Shaping a nanobody against a CdiI immunity protein

The starting design is a nanobody that sits against helices and loops of a CdiI immunity protein domain-containing protein from Burkholderiaceae. All structures and binding effects here, however believable, are computed and have not been measured.

Target: MHPNESALNSPSEKEAGLNSDNLPWIHSFETYVDFISYVLLSAPDDFPYEDFLRDDQQMNLDKAFDELRNGLVFVETRVKGAEILSRLKSLLDDSFLAYQEGNESTAAHLLQDFEAAVLRASR

Starting design: QVQLVETGGGLVQAGGSLRLSCAASGRLAYLRIVAWFRQAPGTEREFVALIDRDGSTEYADSVKGRFVISRDNDKNMAYLQMNSLKSEDTAIYYCGARAVPPYVDLGSPKAYTYWGQGTQVTVSS

A model of the two together, with the target as the first chain:
Amino acid sequence: MHPNESALNSPSEKEAGLNSDNLPWIHSFETYVDFISYVLLSAPDDFPYEDFLRDDQQMNLDKAFDELRNGLVFVETRVKGAEILSRLKSLLDDSFLAYQEGNESTAAHLLQDFEAAVLRASR
Amino acid sequence: QVQLVETGGGLVQAGGSLRLSCAASGRLAYLRIVAWFRQAPGTEREFVALIDRDGSTEYADSVKGRFVISRDNDKNMAYLQMNSLKSEDTAIYYCGARAVPPYVDLGSPKAYTYWGQGTQVTVSS
């Protein structure tokens, strides 16, 4: 099933119109998964400059993990229990801390575990 | 830190075929859109073809029916099979990629985050 199936086109799931101050990185479960991959490619210090974004919109490690935490709302509707969600939050927190401490290999492995858990929980 | 490297360019006679490869140093599966662009001297970089991770493709009108884009995520490779080559296909061909969904025209080079260095294709009569 493609990410942009009919459920994504329902009025209740449509996002408001985009503008330069409201360019969300994550607006669905499918874009959340894409964003995890983007963070895995870019963290901690290789977030690319995006020509279509203003300078204050450019991504960095702190903003990326804020997006991942805030984006859990799109995962919550698909998980089968509070224990799974608690584990997901712990993996994010541990990965972020590891990046901040310069332990990039550990941080990336934790974020890969997070990605796998997100994909496994989606039903 | 994703590096893309194009290979397979060269000199080929009109009507001939050539297969370009784009090797990714990281996991290609993390790159939602992979695209080929080309640039002839004195022109802007122009869209040739794209492939989504889900296998869907789009082509520029000038190459439809002659070019086929593909990707092999397990081998971290994307390909452009170019058939029935014409002199106007002469250009430097670039592999570009994007991990996140676009909010911009995917036919624009500005939509792509990672780029290779390019490979020259020259079609002679």

Numbering is sequential along each chain. Of the binder's three recognition loops, CDR1 lays Tyr30 against target Ser37, Leu40 and Leu41. Binder Arg32 in CDR1 and Arg53 in CDR2 form salt bridges with target Asp34. In CDR3, Arg98 pairs with target Glu50, and Val100 rests on target Trp25, Phe35 and Tyr38. Each new design is made from, and compared with, the best so far, called the current lead.

Q: What happens when binder Arg32 is swapped to Thr in CDR1?

A: The swap is expected to hurt. Threonine is short and neutral, so it cannot replace the salt bridge to target Asp34. No reliable pose emerges, and Arg32 stays.

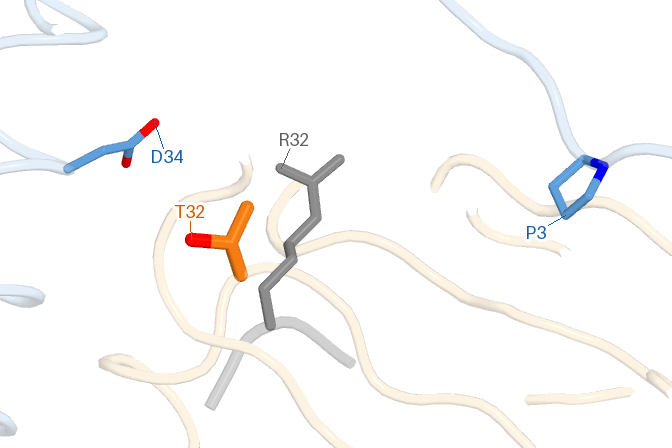
Arg32 to Thr, with the old side chain in gray, the new in orange, and target Pro3 and Asp34 in blue. Each close-up shows one of several predicted models, with close polar atoms joined by dashes; the description keeps to bonds found in a majority of the models.

Q: How about Tyr30 to Asn, also in CDR1?

A: This too is expected to hurt. The design cannot be placed with confidence, perhaps because asparagine lacks the broad ring that covers target Ser37, Leu40 and Leu41.

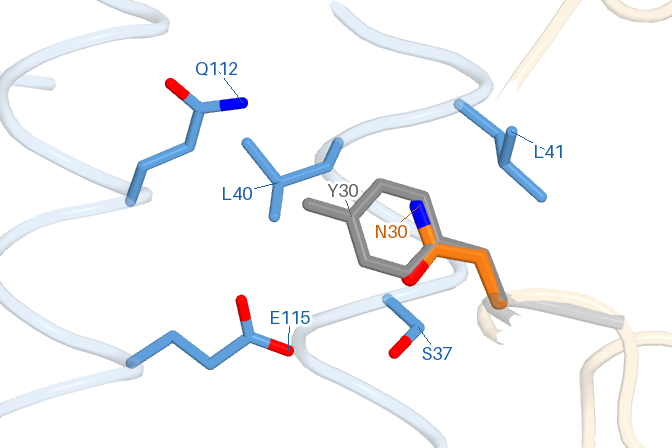
Tyr30 to Asn, laid onto the earlier pose, with target Ser37, Leu40 and Leu41.

Q: What does Arg53 to Trp do in CDR2?

A: It is expected to hurt, and the starting design remains the current lead. A bulky neutral ring cannot form arginine's salt bridge with target Asp34, which may be why the pose becomes uncertain.

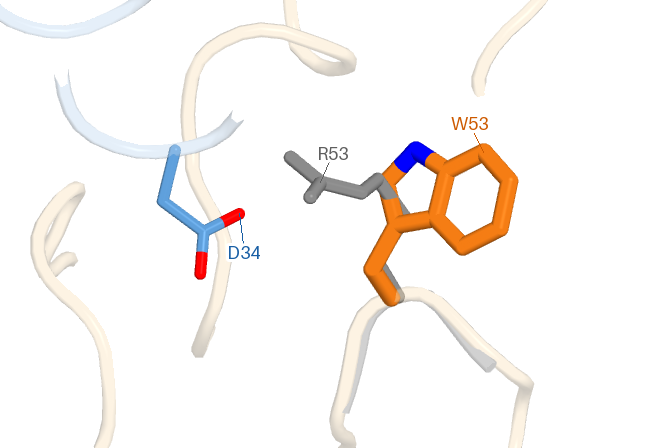
Arg53 to Trp, laid onto the earlier pose, with target Asp34.

Q: How does Tyr103 to Gly fare in CDR3?

A: This swap is expected to help, and it is carried forward. Tyrosine lies against target Pro24 and hydrogen-bonds to its backbone, whereas glycine only grazes target Leu23 and Phe52. The binder shifts, bringing its Val100 onto target Asp34 and taking its Pro101 off target Thr31. The contacts alone do not explain the gain, though glycine may let the loop settle more comfortably.

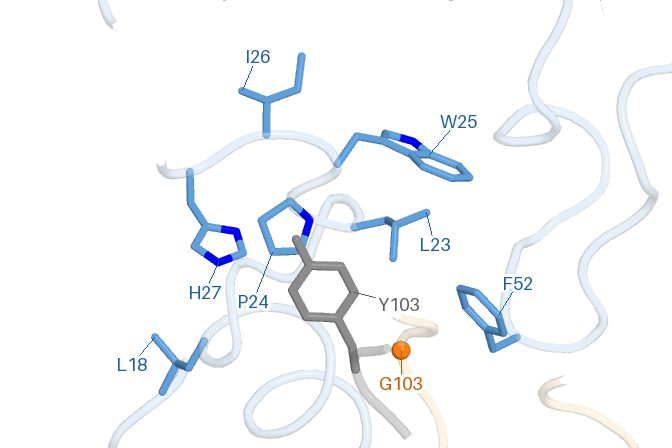
Tyr103 to Gly, with target Leu23, Pro24 and Phe52.

Q: What if Arg53 to Lys in CDR2 comes with Pro102 to Arg and Thr113 to His in CDR3?

A: Together they are expected to help, and all enter the current lead. Lys53 preserves the salt bridge to target Asp34, while position 102 has no steady contact before or after. His113 keeps threonine's contact with target Pro48 and adds a hydrogen bond to target Glu50. Binder Lys110 also gains packing and a salt bridge with target Asp51. Better pairing with this acidic loop may contribute, but no single swap can take the credit.

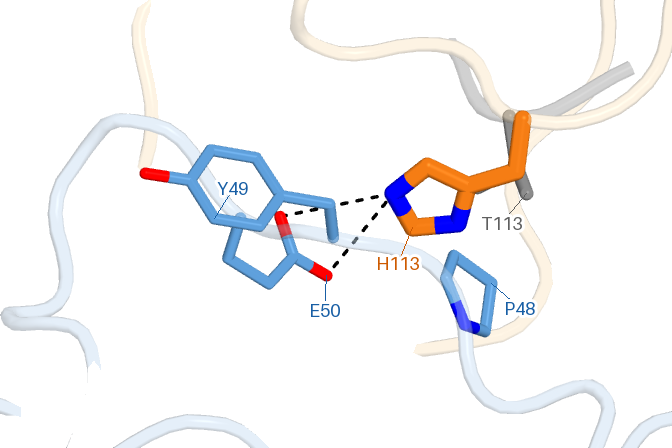
Thr113 to His, with target Pro48, Tyr49 and Glu50.

Q: What follows from Tyr30 to Asp in CDR1?

A: The change is expected to hurt, so tyrosine stays. In the current lead it contacts target Ser37, Leu40 and Leu41 and hydrogen-bonds to target Glu115. Aspartate touches and hydrogen-bonds to Ser37, but leaves the leucines and brings a negative charge near Glu115. As with asparagine, lost hydrophobic contact is a likely cost.

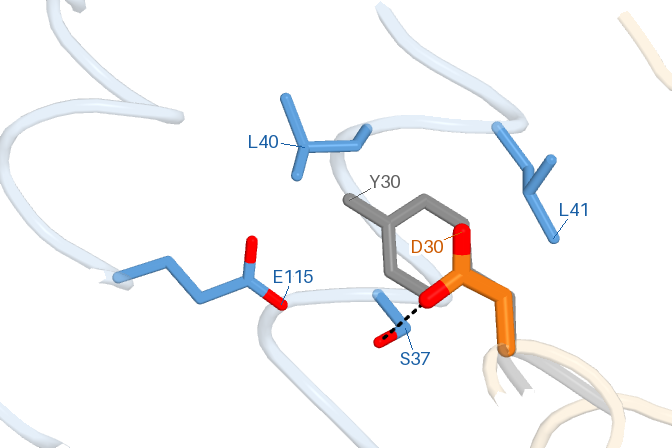
Tyr30 to Asp, with target Ser37, Leu40, Leu41 and Glu115.

Q: What about Arg98 to Gly in CDR3?

A: This is expected to hurt badly. Glycine has no side chain to pair with target Glu50, and the design has no dependable pose. Arg98 is retained.

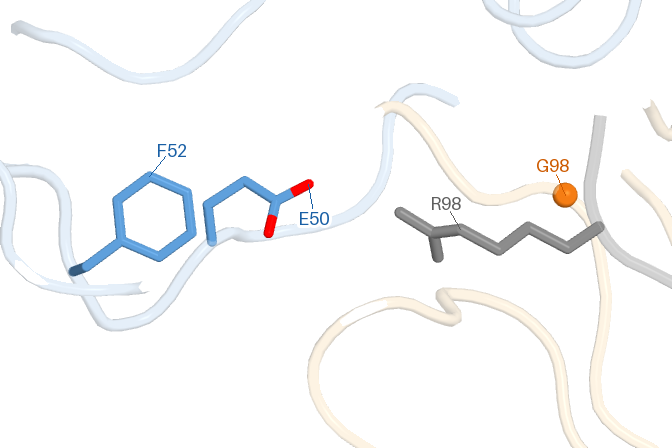
Arg98 to Gly, with target Glu50 and Phe52.

Q: How does the design respond to Leu31 to Phe in CDR1?

A: Phenylalanine is expected to help, and it joins the current lead. Leucine hardly reaches target Leu41, while the larger ring rests against it, plausibly burying more hydrophobic surface. The gain comes despite a shift that costs binder Tyr30 its hydrogen bond to target Glu115 and binder Lys110 its packing against target Asp51.

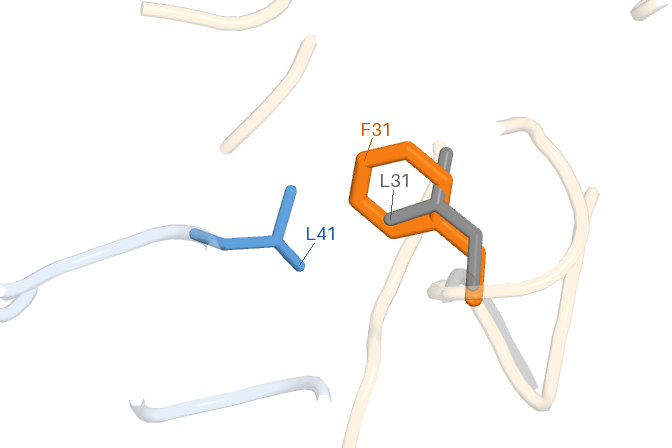
Leu31 to Phe, with the old binder laid onto the new pose beside target Leu41.

Q: What comes of pairing Arg102 to Ile with Ser108 to Asp in CDR3?

A: The pair is expected to help, and both are kept. By now Arg102 hydrogen-bonds to the backbone of target Leu23 and leans on target Trp25 and Phe52. In an adjusted pose, Ile102 nestles against Leu23 and Trp25, a reasonable hydrophobic match. Position 108 makes no lasting contact either way, but the swaps' effects cannot be separated.

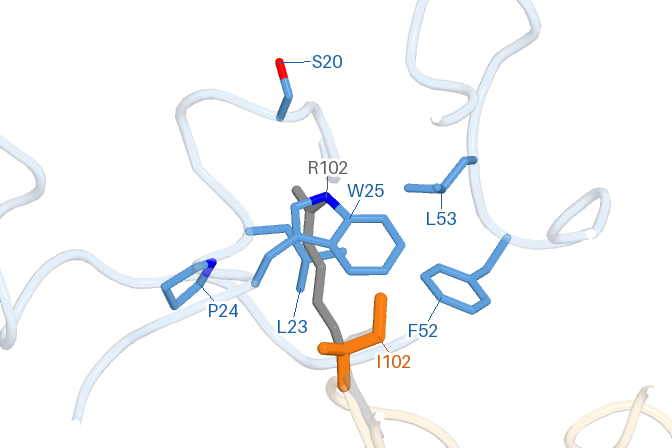
Arg102 to Ile, with target Leu23, Trp25 and Phe52.

Q: What is the effect of Arg98 to Glu in CDR3?

A: Reversing the charge is expected to hurt, and the swap is dropped. Glutamate cannot pair with the equally negative target Glu50 and finds no other steady partner. The binder also moves, and its Ile102 loses target Leu23.

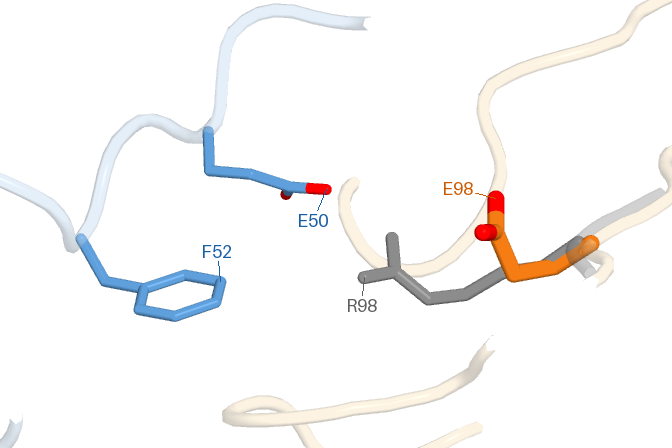
Arg98 to Glu, with target Glu50 and Phe52.

Q: How do Ala29 to Ser and Phe31 to Glu fare together in CDR1?

A: They are expected to hurt greatly, so neither is kept. Ser29 loses alanine's faint contact with target Ser37, and Glu31 merely brushes target Leu41. As the pose shifts, binder Tyr30 loses a hydrogen bond to target Gln112 and binder Val100 leaves target Asp34, although binder Lys110 again rests on target Asp51. A charge probably suits Leu41 poorly, but neither swap is tested alone.

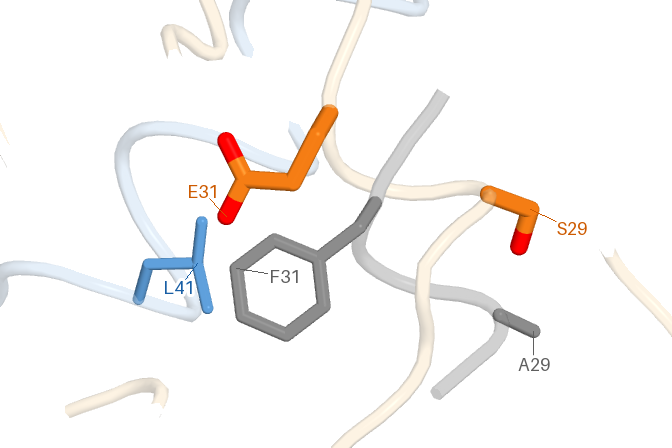
Phe31 to Glu and Ala29 to Ser, with target Leu41.

Q: What if CDR3 takes Arg98 to Ser, Ile102 to Pro and Tyr114 to Met?

A: The combination is expected to hurt severely, leaving the current lead unchanged. It replaces the arginine paired with target Glu50, the isoleucine on target Leu23 and Trp25, and the tyrosine on target Leu41. With no trustworthy pose, the new contacts are unknown.

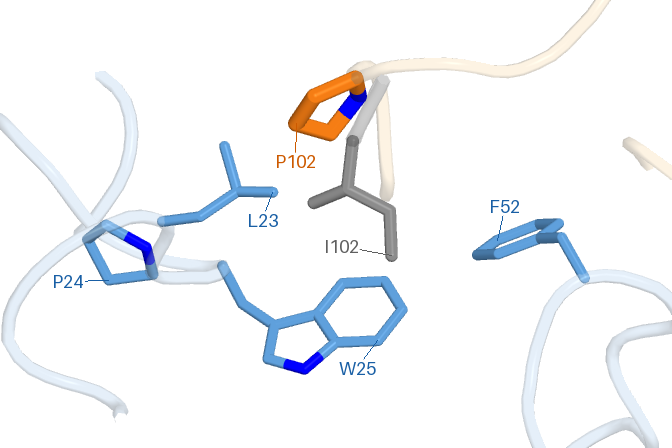
Ile102 to Pro, with target Leu23, Pro24, Trp25 and Phe52.

Q: And Arg98 to Ser by itself?

A: Alone it is expected to hurt, though less than the triple swap. The pose moves, and serine holds no steady contact. Glycine, glutamate and serine all lose to arginine here, suggesting that the salt bridge to target Glu50 matters.

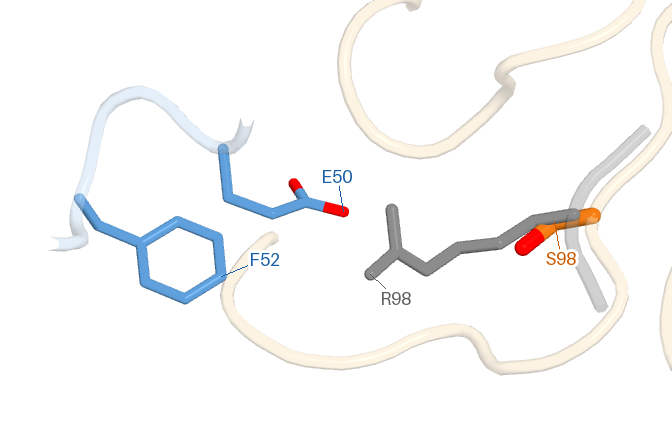
Arg98 to Ser, with target Glu50 and Phe52.

Q: What do Val100 to Ile and His113 to Trp do in CDR3?

A: These swaps are expected to hurt and are set aside. Ile100 keeps target Trp25, Asp34 and Tyr38 but loses Phe35. Trp113 retains histidine's contact with target Pro48, adding target Tyr38 and a hydrogen bond to Glu50. The binder shifts, and its framework Val2 comes off target Leu41. The extra bulk at either position may disturb the overall fit.

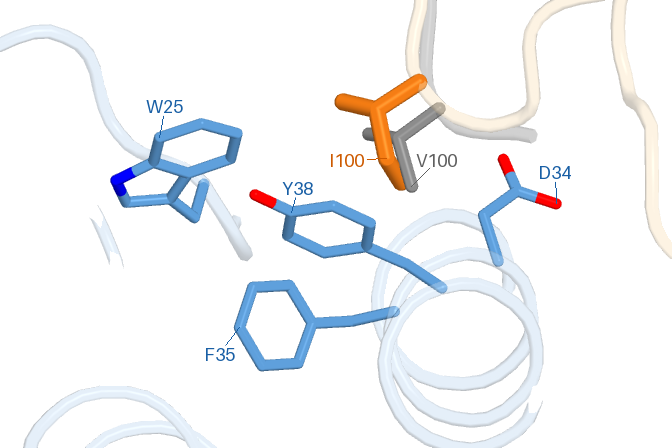
Val100 to Ile, with target Trp25, Asp34, Phe35 and Tyr38.

Q: What happens when Arg98 to Ser accompanies Gly103 to Glu in CDR3?

A: This pairing is expected to hurt a great deal. The bridge to target Glu50 disappears, neither new residue holds a contact, and the binder adopts a different pose. Since Ser98 alone costs less, Glu103 seems to add harm, perhaps through its charge or the loss of glycine's flexibility.

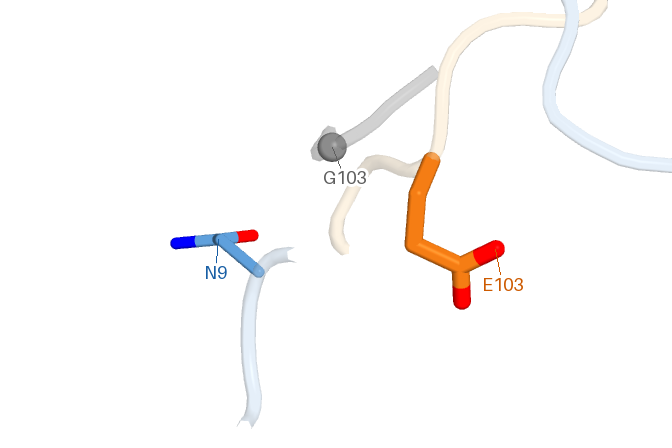
Gly103 to Glu, with target Asn9.

The best design overall carries Leu31 to Phe, Arg53 to Lys, Pro102 to Ile, Tyr103 to Gly, Ser108 to Asp and Thr113 to His. It is predicted to be far better than the start, with a confidently modelled interface.

Final design: QVQLVETGGGLVQAGGSLRLSCAASGRLAYFRIVAWFRQAPGTEREFVALIDKDGSTEYADSVKGRFVISRDNDKNMAYLQMNSLKSEDTAIYYCGARAVPIGVDLGDPKAYHYWGQGTQVTVSS

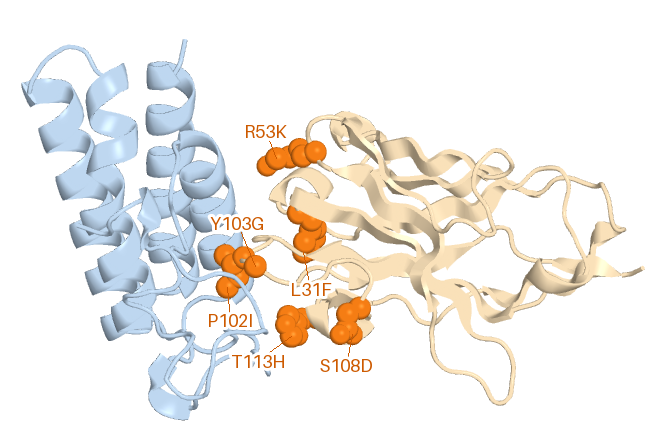
The final complex, with the target in pale blue, the binder in pale orange and side chains that differ from the start as orange spheres.

Against this target, the predictions favor positive charges facing its acidic residues: binder Arg98 at target Glu50, Arg32 at target Glu30 and Asp34, and lysine or arginine at binder position 53, also at Asp34. They favor aromatic rings at binder positions 30 and 31, over the helical patch around target Leu41. In CDR3, they favor glycine at 103 and, on evidence from combined swaps only, the compact hydrophobic Val100 and Ile102 around target Trp25, with His113 on target Pro48. They argue against removing those positive charges, putting small polar or acidic side chains on the leucine patch, or enlarging binder positions 100 and 113 together.